The target is a BrnT family toxin from Methanomicrobia.

Target sequence: MIQISNKTFRYTKTARDQIALYSIDPYWLKERIKEEEWKRKGKTNEFQVSFIRRGAVYTIRVADYEDYILIISIHKTTSRKRIKEVRRGD

Starting nanobody sequence: EVQLVESGGGLVQPGGSLRLSCVGSGRTVRLYSIGWYRQAPGQEPEFLARITRGGFIDYADSVKGRFTISRDLAKSTVYLQMDYLKPEDTAVYYCNARNLSTDEEAWGQGTQVTVSS

Every structure and every verdict on binding described here was computed, not measured in an experiment.

## Design 1: L31→Y, S101→I

With L31→Y in the nanobody's CDR1 and S101→I in CDR3, predicted binding was greatly reduced, and no reliable complex emerged. L31 had only grazed target R88 and G89, whereas S101 had hydrogen-bonded to target R32 and the I52 backbone. Isoleucine's side chain cannot form hydrogen bonds, making it the likelier culprit, though neither change was tested alone.

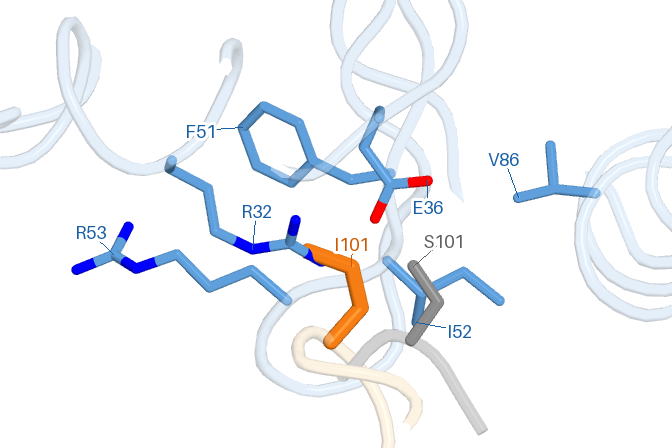
S101→I laid onto the earlier pose, with the old side chain gray, the new one orange, and target R32, E36, F51, I52, R53 and V86 blue. In every panel, a dashed line is a polar contact in that particular model; a bond that most other predictions lack is treated as absent in the text.

## Design 2: G54→A, D103→G

Combining G54→A in CDR2 with D103→G in CDR3 scored far below the starting design. G54 had lightly brushed target M1 and E35 to E37, while D103 had no lasting contact. The variant could not be placed with confidence, and those sparse contacts do not explain why.

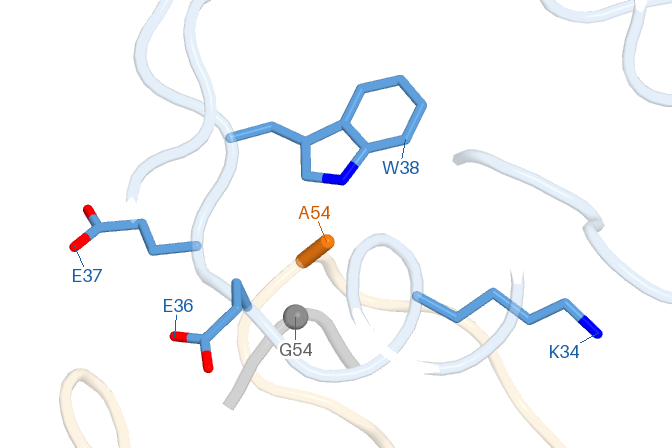
G54→A beside target K34, E36, E37 and W38.

## Design 3: T28→I, Y32→R, G54→A

G54→A came up again, now with T28→I and Y32→R in CDR1, and predicted affinity decreased sharply. Neither CDR1 residue had engaged the target steadily, and no dependable binding mode was found. Suspicion naturally fell on the shared alanine, but its companions could also have disturbed the nanobody's loops.

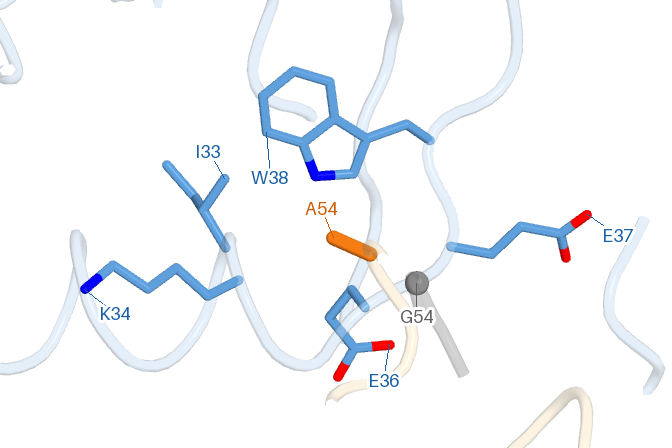
G54→A with target I33, K34, E36, E37 and W38.

## Design 4: G55→N, L100→Y, S101→N

Predicted binding was improved over the start by G55→N in CDR2 together with L100→Y and S101→N in CDR3. N55 rested against target M1, which glycine had hardly reached. Y100 lay against target E35, where leucine had covered both R32 and E35. N101 kept serine's hydrogen bonds and added one to target E36, as suits a longer side chain that both donates and accepts.

Elsewhere, binder R50 replaced R98 in the salt bridge to target E35, and binder R53 lost its backbone bond to E35 while gaining a bridge to target E37. No single change could take the credit, and all three were carried forward in the best design so far.

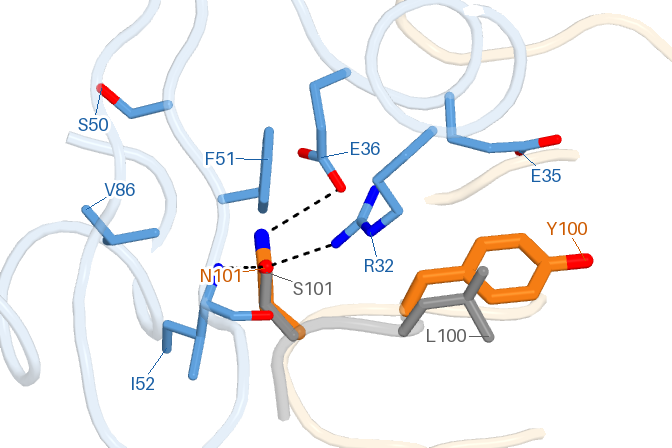
S101→N and L100→Y among target R32, E35, E36, I52 and V86.

## Design 5: R50→K, Y100→N, N101→Q

The trio of R50→K in CDR2 and Y100→N and N101→Q in CDR3 scored below design 4. K50 preserved the bridge to target E35, N100 hydrogen-bonded to target R32 and E35, and Q101 extended its reach to target S50, F51 and V86. The richer polar network brought no net benefit, perhaps because the tyrosine ring was gone, as was the bridge from binder R53 to target E37.

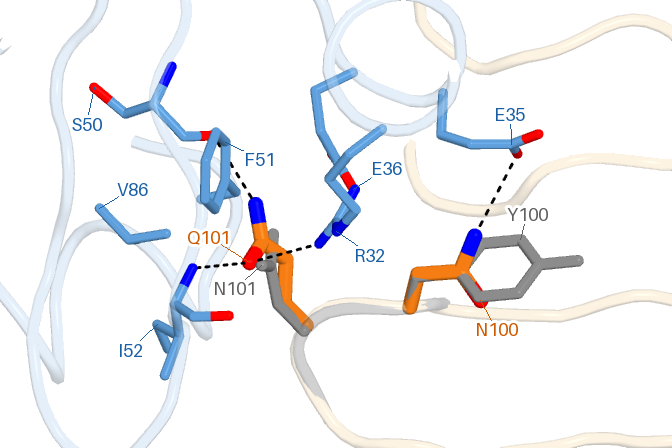
N101→Q and Y100→N near target R32, E35, E36, S50, F51 and I52.

## Design 6: L31→P, S33→Y, G54→Y

Together, L31→P and S33→Y in CDR1 and G54→Y in CDR2 were predicted to be very harmful, leaving no trustworthy complex. In design 4, S33 hydrogen-bonded to target E35, and the G54 backbone paired with that of target E36. Tyrosines may have been too bulky for such close approaches, and proline may have distorted CDR1.

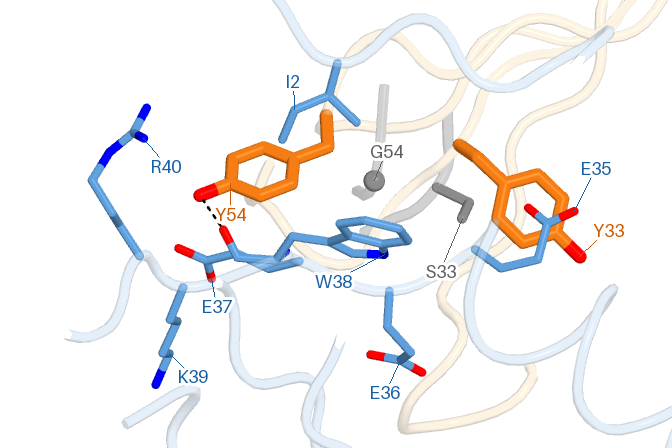
G54→Y and S33→Y with target I2 and the stretch from E35 to R40.

## Design 7: Y100→D, T102→E

Predicted affinity decreased relative to design 4 when CDR3 received Y100→D and T102→E. E102 kept threonine's contact with target R87 and added a salt bridge to it. D100, however, gave up the packing against target E35, plausibly because a short acid is a poor neighbor for glutamate. Binder R53 also lost its bridge to target E37 and sat near the like charge of target R32.

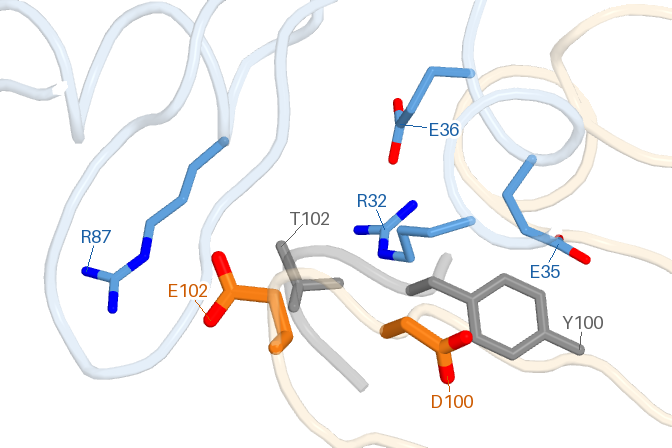
Y100→D and T102→E alongside target R32, E35, E36 and R87.

## Design 8: R30→Y, T102→Y

With R30→Y in CDR1 and T102→Y in CDR3, predicted binding was reduced. Y30 lost arginine's faint contacts with target E37 and G89, while Y102 stayed against target R87 and hydrogen-bonded to its backbone. Binder R98 took over the target E35 bridge from R50, and binder R53 and I57 gained backbone bonds to target E35 and S5, respectively. These contacts do not readily explain the decline, although removing a positive charge near an acidic loop may have mattered.

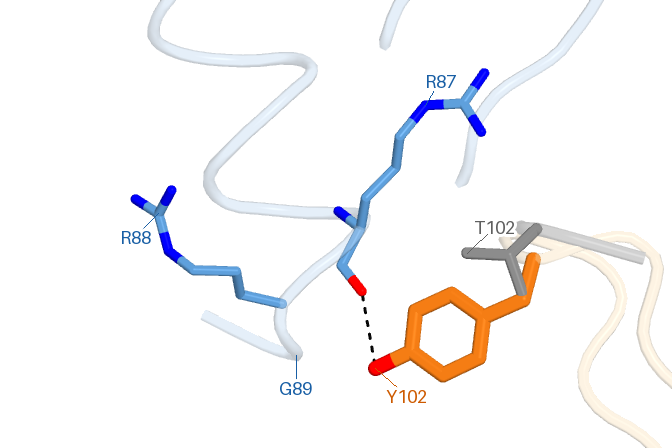
T102→Y next to target R87, R88 and G89.

## Design 9: F56→I, Y100→E, N101→I

A design carrying F56→I in CDR2 with Y100→E and N101→I in CDR3 scored far below design 4, and its placement was uncertain. Each change removed something plausibly useful: the F56 ring against target I4, S5 and K34, the Y100 ring against target E35, and the N101 amide among polar partners. The result echoed the earlier isoleucine at 101 and acid at 100 without isolating either.

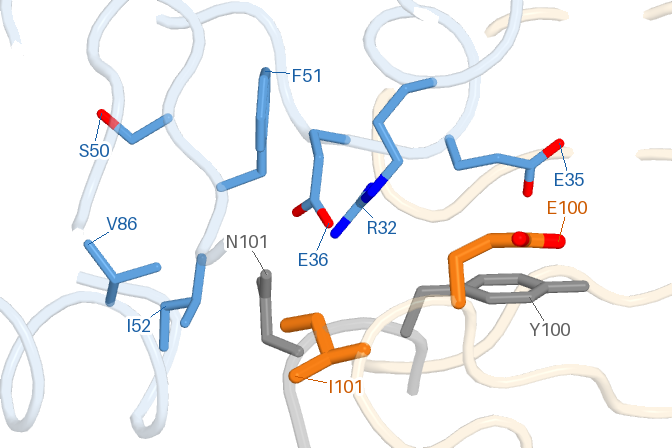
N101→I and Y100→E amid target R32, E35, E36, I52 and V86.

## Design 10: T52→S, G54→F

Predicted affinity decreased steeply with T52→S and G54→F, both in CDR2, and no convincing complex remained. T52 had hydrogen-bonded to the target K34 backbone and nestled against K34 and E35. Serine retains the hydroxyl but lacks the methyl, while phenylalanine at 54, like tyrosine before it, may have crowded the backbone pairing with target E36.

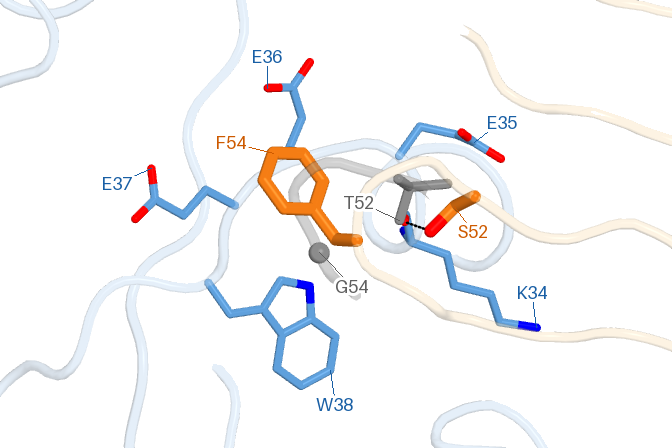
G54→F and T52→S beside target K34 through W38.

## Design 11: G54→A, N55→G, Y100→L

G54→A, accompanied by the reversions N55→G and Y100→L, left predicted binding essentially unchanged, so design 4 stayed in place. A54 traded the backbone bond with target E36 for contact with K34 and W38. G55 let go of target M1, and L100 again lay across target R32 and E35. Binder R53 and R98 regained their original bonds to E35 as R50 lost its bridge, and the N101 backbone reached target R87.

Alanine at 54 was therefore tolerable in this setting, so designs 2 and 3 did not establish a strict need for glycine.

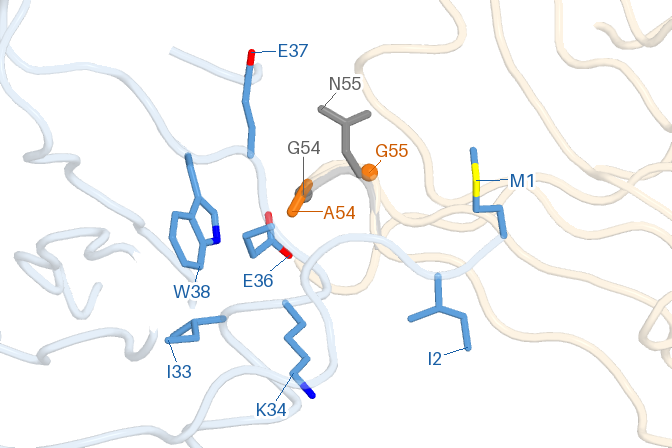
G54→A and N55→G with target M1, I2, K34, E36 and W38.

## Design 12: F56→N, T102→D

The pairing of F56→N in CDR2 and T102→D in CDR3 was predicted to be strongly harmful. N56 still touched target I4 and bonded to the K34 backbone, but no longer packed against S5 or K34. D102 formed a salt bridge with target R87, yet binder R50, R53 and N101 lost links to target E35, E37 and E36, respectively. The new polar bonds probably could not replace a broad aromatic surface, though the acid may have shared the blame.

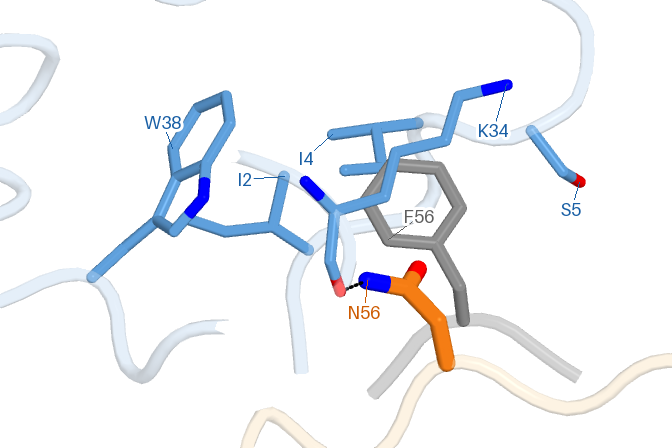
F56→N among target I2, I4, S5, K34 and W38.

## Design 13: L31→F, G54→V, Y100→L

With one change in each CDR, L31→F, G54→V and Y100→L, this design scored about level with design 4 and was not kept. The nanobody shifted on the target. F31 found no steady partner, V54 leaned on target E35 and E36, and L100 settled against target W28, E31, R32 and E35, adding hydrogen bonds through its backbone.

Binder S33 and R50 lost their bonds to target E35, while binder D58 bridged to target K34 but approached the like-charged E31. Gains and losses seemingly balanced.

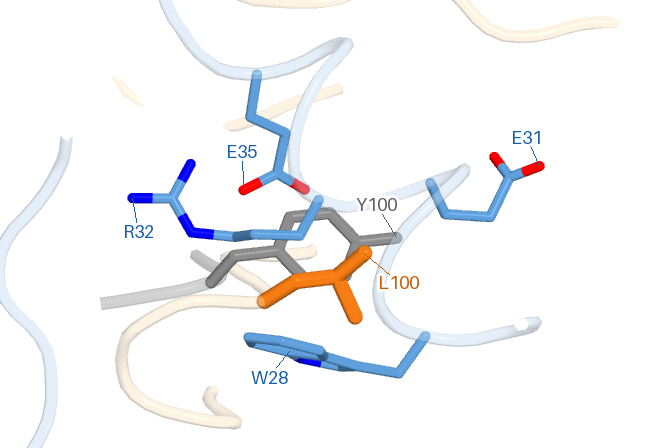
Y100→L, with the old binder laid onto the new pose, near target W28, E31, R32 and E35.

## Design 14: L31→R, T102→L

After L31→R in CDR1 and T102→L in CDR3, predicted affinity increased over design 4. Where L31 had merely skimmed the target's C-terminal end, R31 hydrogen-bonded to the R87 backbone. L102 maintained the packing against that same arginine, whose long aliphatic stem may suit leucine.

CDR2 adjusted too: N55 paired backbones with target Q3, F56 gained contact with Q3, and R53 recovered its backbone bond to target E35, although R50 lost its bridge. Both changes, their contributions unseparated, were carried forward in the best design so far.

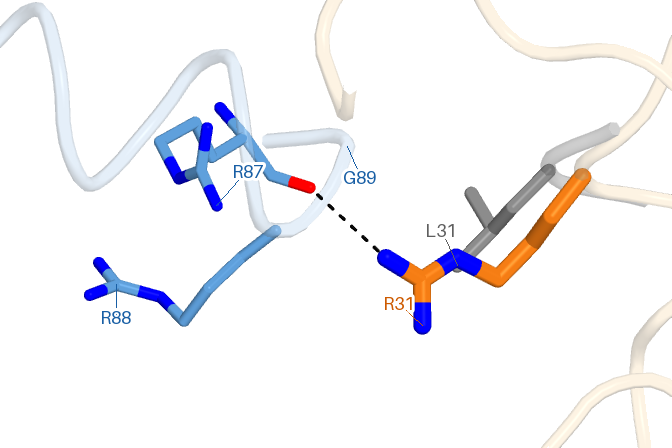
L31→R beside target R87, R88 and G89.

## Design 15: S33→D, D58→T, L102→Y

Against design 14, predicted binding was greatly reduced by S33→D in CDR1, D58→T in CDR2 and L102→Y in CDR3. No secure arrangement was found. D58 had scarcely met target S5, and L102 had rested on target R87. The clearest chemical objection was at 33, where an acid replaced a hydrogen-bond partner of target E35 and would be expected to repel it.

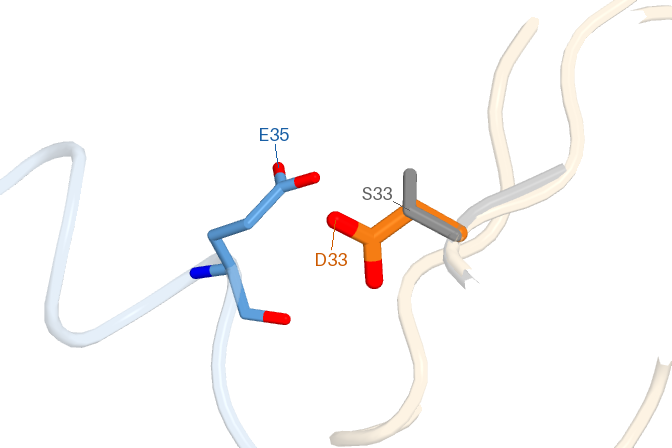
S33→D laid onto the earlier pose, with target E35.

## Design 16: I57→F, R98→N

Introducing I57→F in CDR2 and R98→N in CDR3 gave a design that scored far below design 14. I57 had contacted target I2 and bonded through its backbone to S5, whereas F57 lay against target M1 and Q3. N98 lost the salt bridge to target E35, and the backbone bonds from binder R53 and N55 to target E35 and Q3 disappeared. Design 4 had managed without the R98 bridge, but there R50 supplied one, so both lost charge pairing and a disturbed CDR2 were plausible causes.

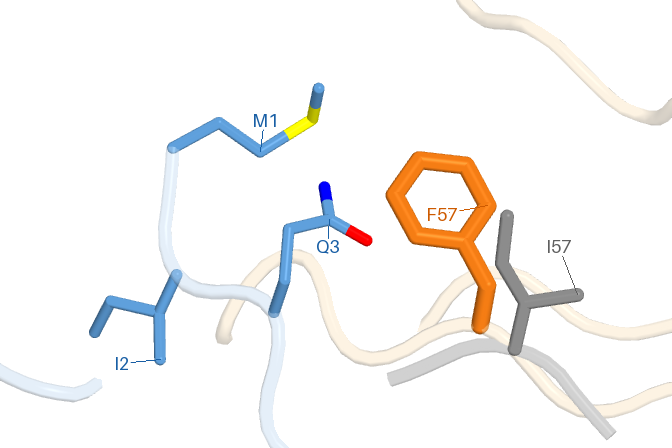
I57→F next to target M1, I2 and Q3.

## The best design and what the predictions favor

Design 14 was the best overall, carrying L31→R, G55→N, L100→Y, S101→N and T102→L. It scored far above the start, with moderate confidence in its modelled interface.

Final sequence: EVQLVESGGGLVQPGGSLRLSCVGSGRTVRRYSIGWYRQAPGQEPEFLARITRGNFIDYADSVKGRFTISRDLAKSTVYLQMDYLKPEDTAVYYCNARNYNLDEEAWGQGTQVTVSS

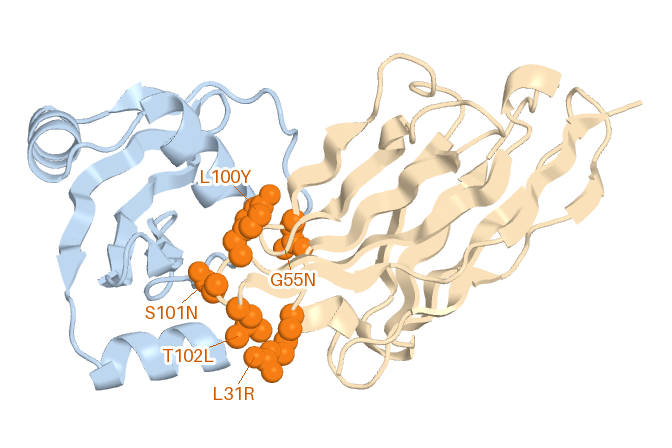
The whole final complex, with the target pale blue, the binder pale orange and side chains that differ from the start as orange spheres.

The predictions favored hydrogen-bond donors and positive charge around target E35 and E36, supplied by a small polar S33 and by arginines at binder positions 53 and 98. They also favored a closely fitting CDR2, with T52 against target K34 and the backbones of R53, G54, N55 and I57 bonded to the target. An aromatic F56 spread across a patch that included target I4, K34, W38 and I69.

In CDR3, the preference was for tyrosine or leucine at 100, over target R32 and E35, and a compact polar residue at 101, where asparagine linked target R32, E36 and the I52 backbone. Target R87 was best served by binder R31 at its backbone together with L102 alongside.

The predictions argued against acids at binder positions 33 and 100, aromatics at 33 and 54, isoleucine at 101, and replacing F56, or I57 and R98 together. Acids at 102 formed salt bridges without rescuing their designs. All these changes came in combinations, so each warning remains an inference.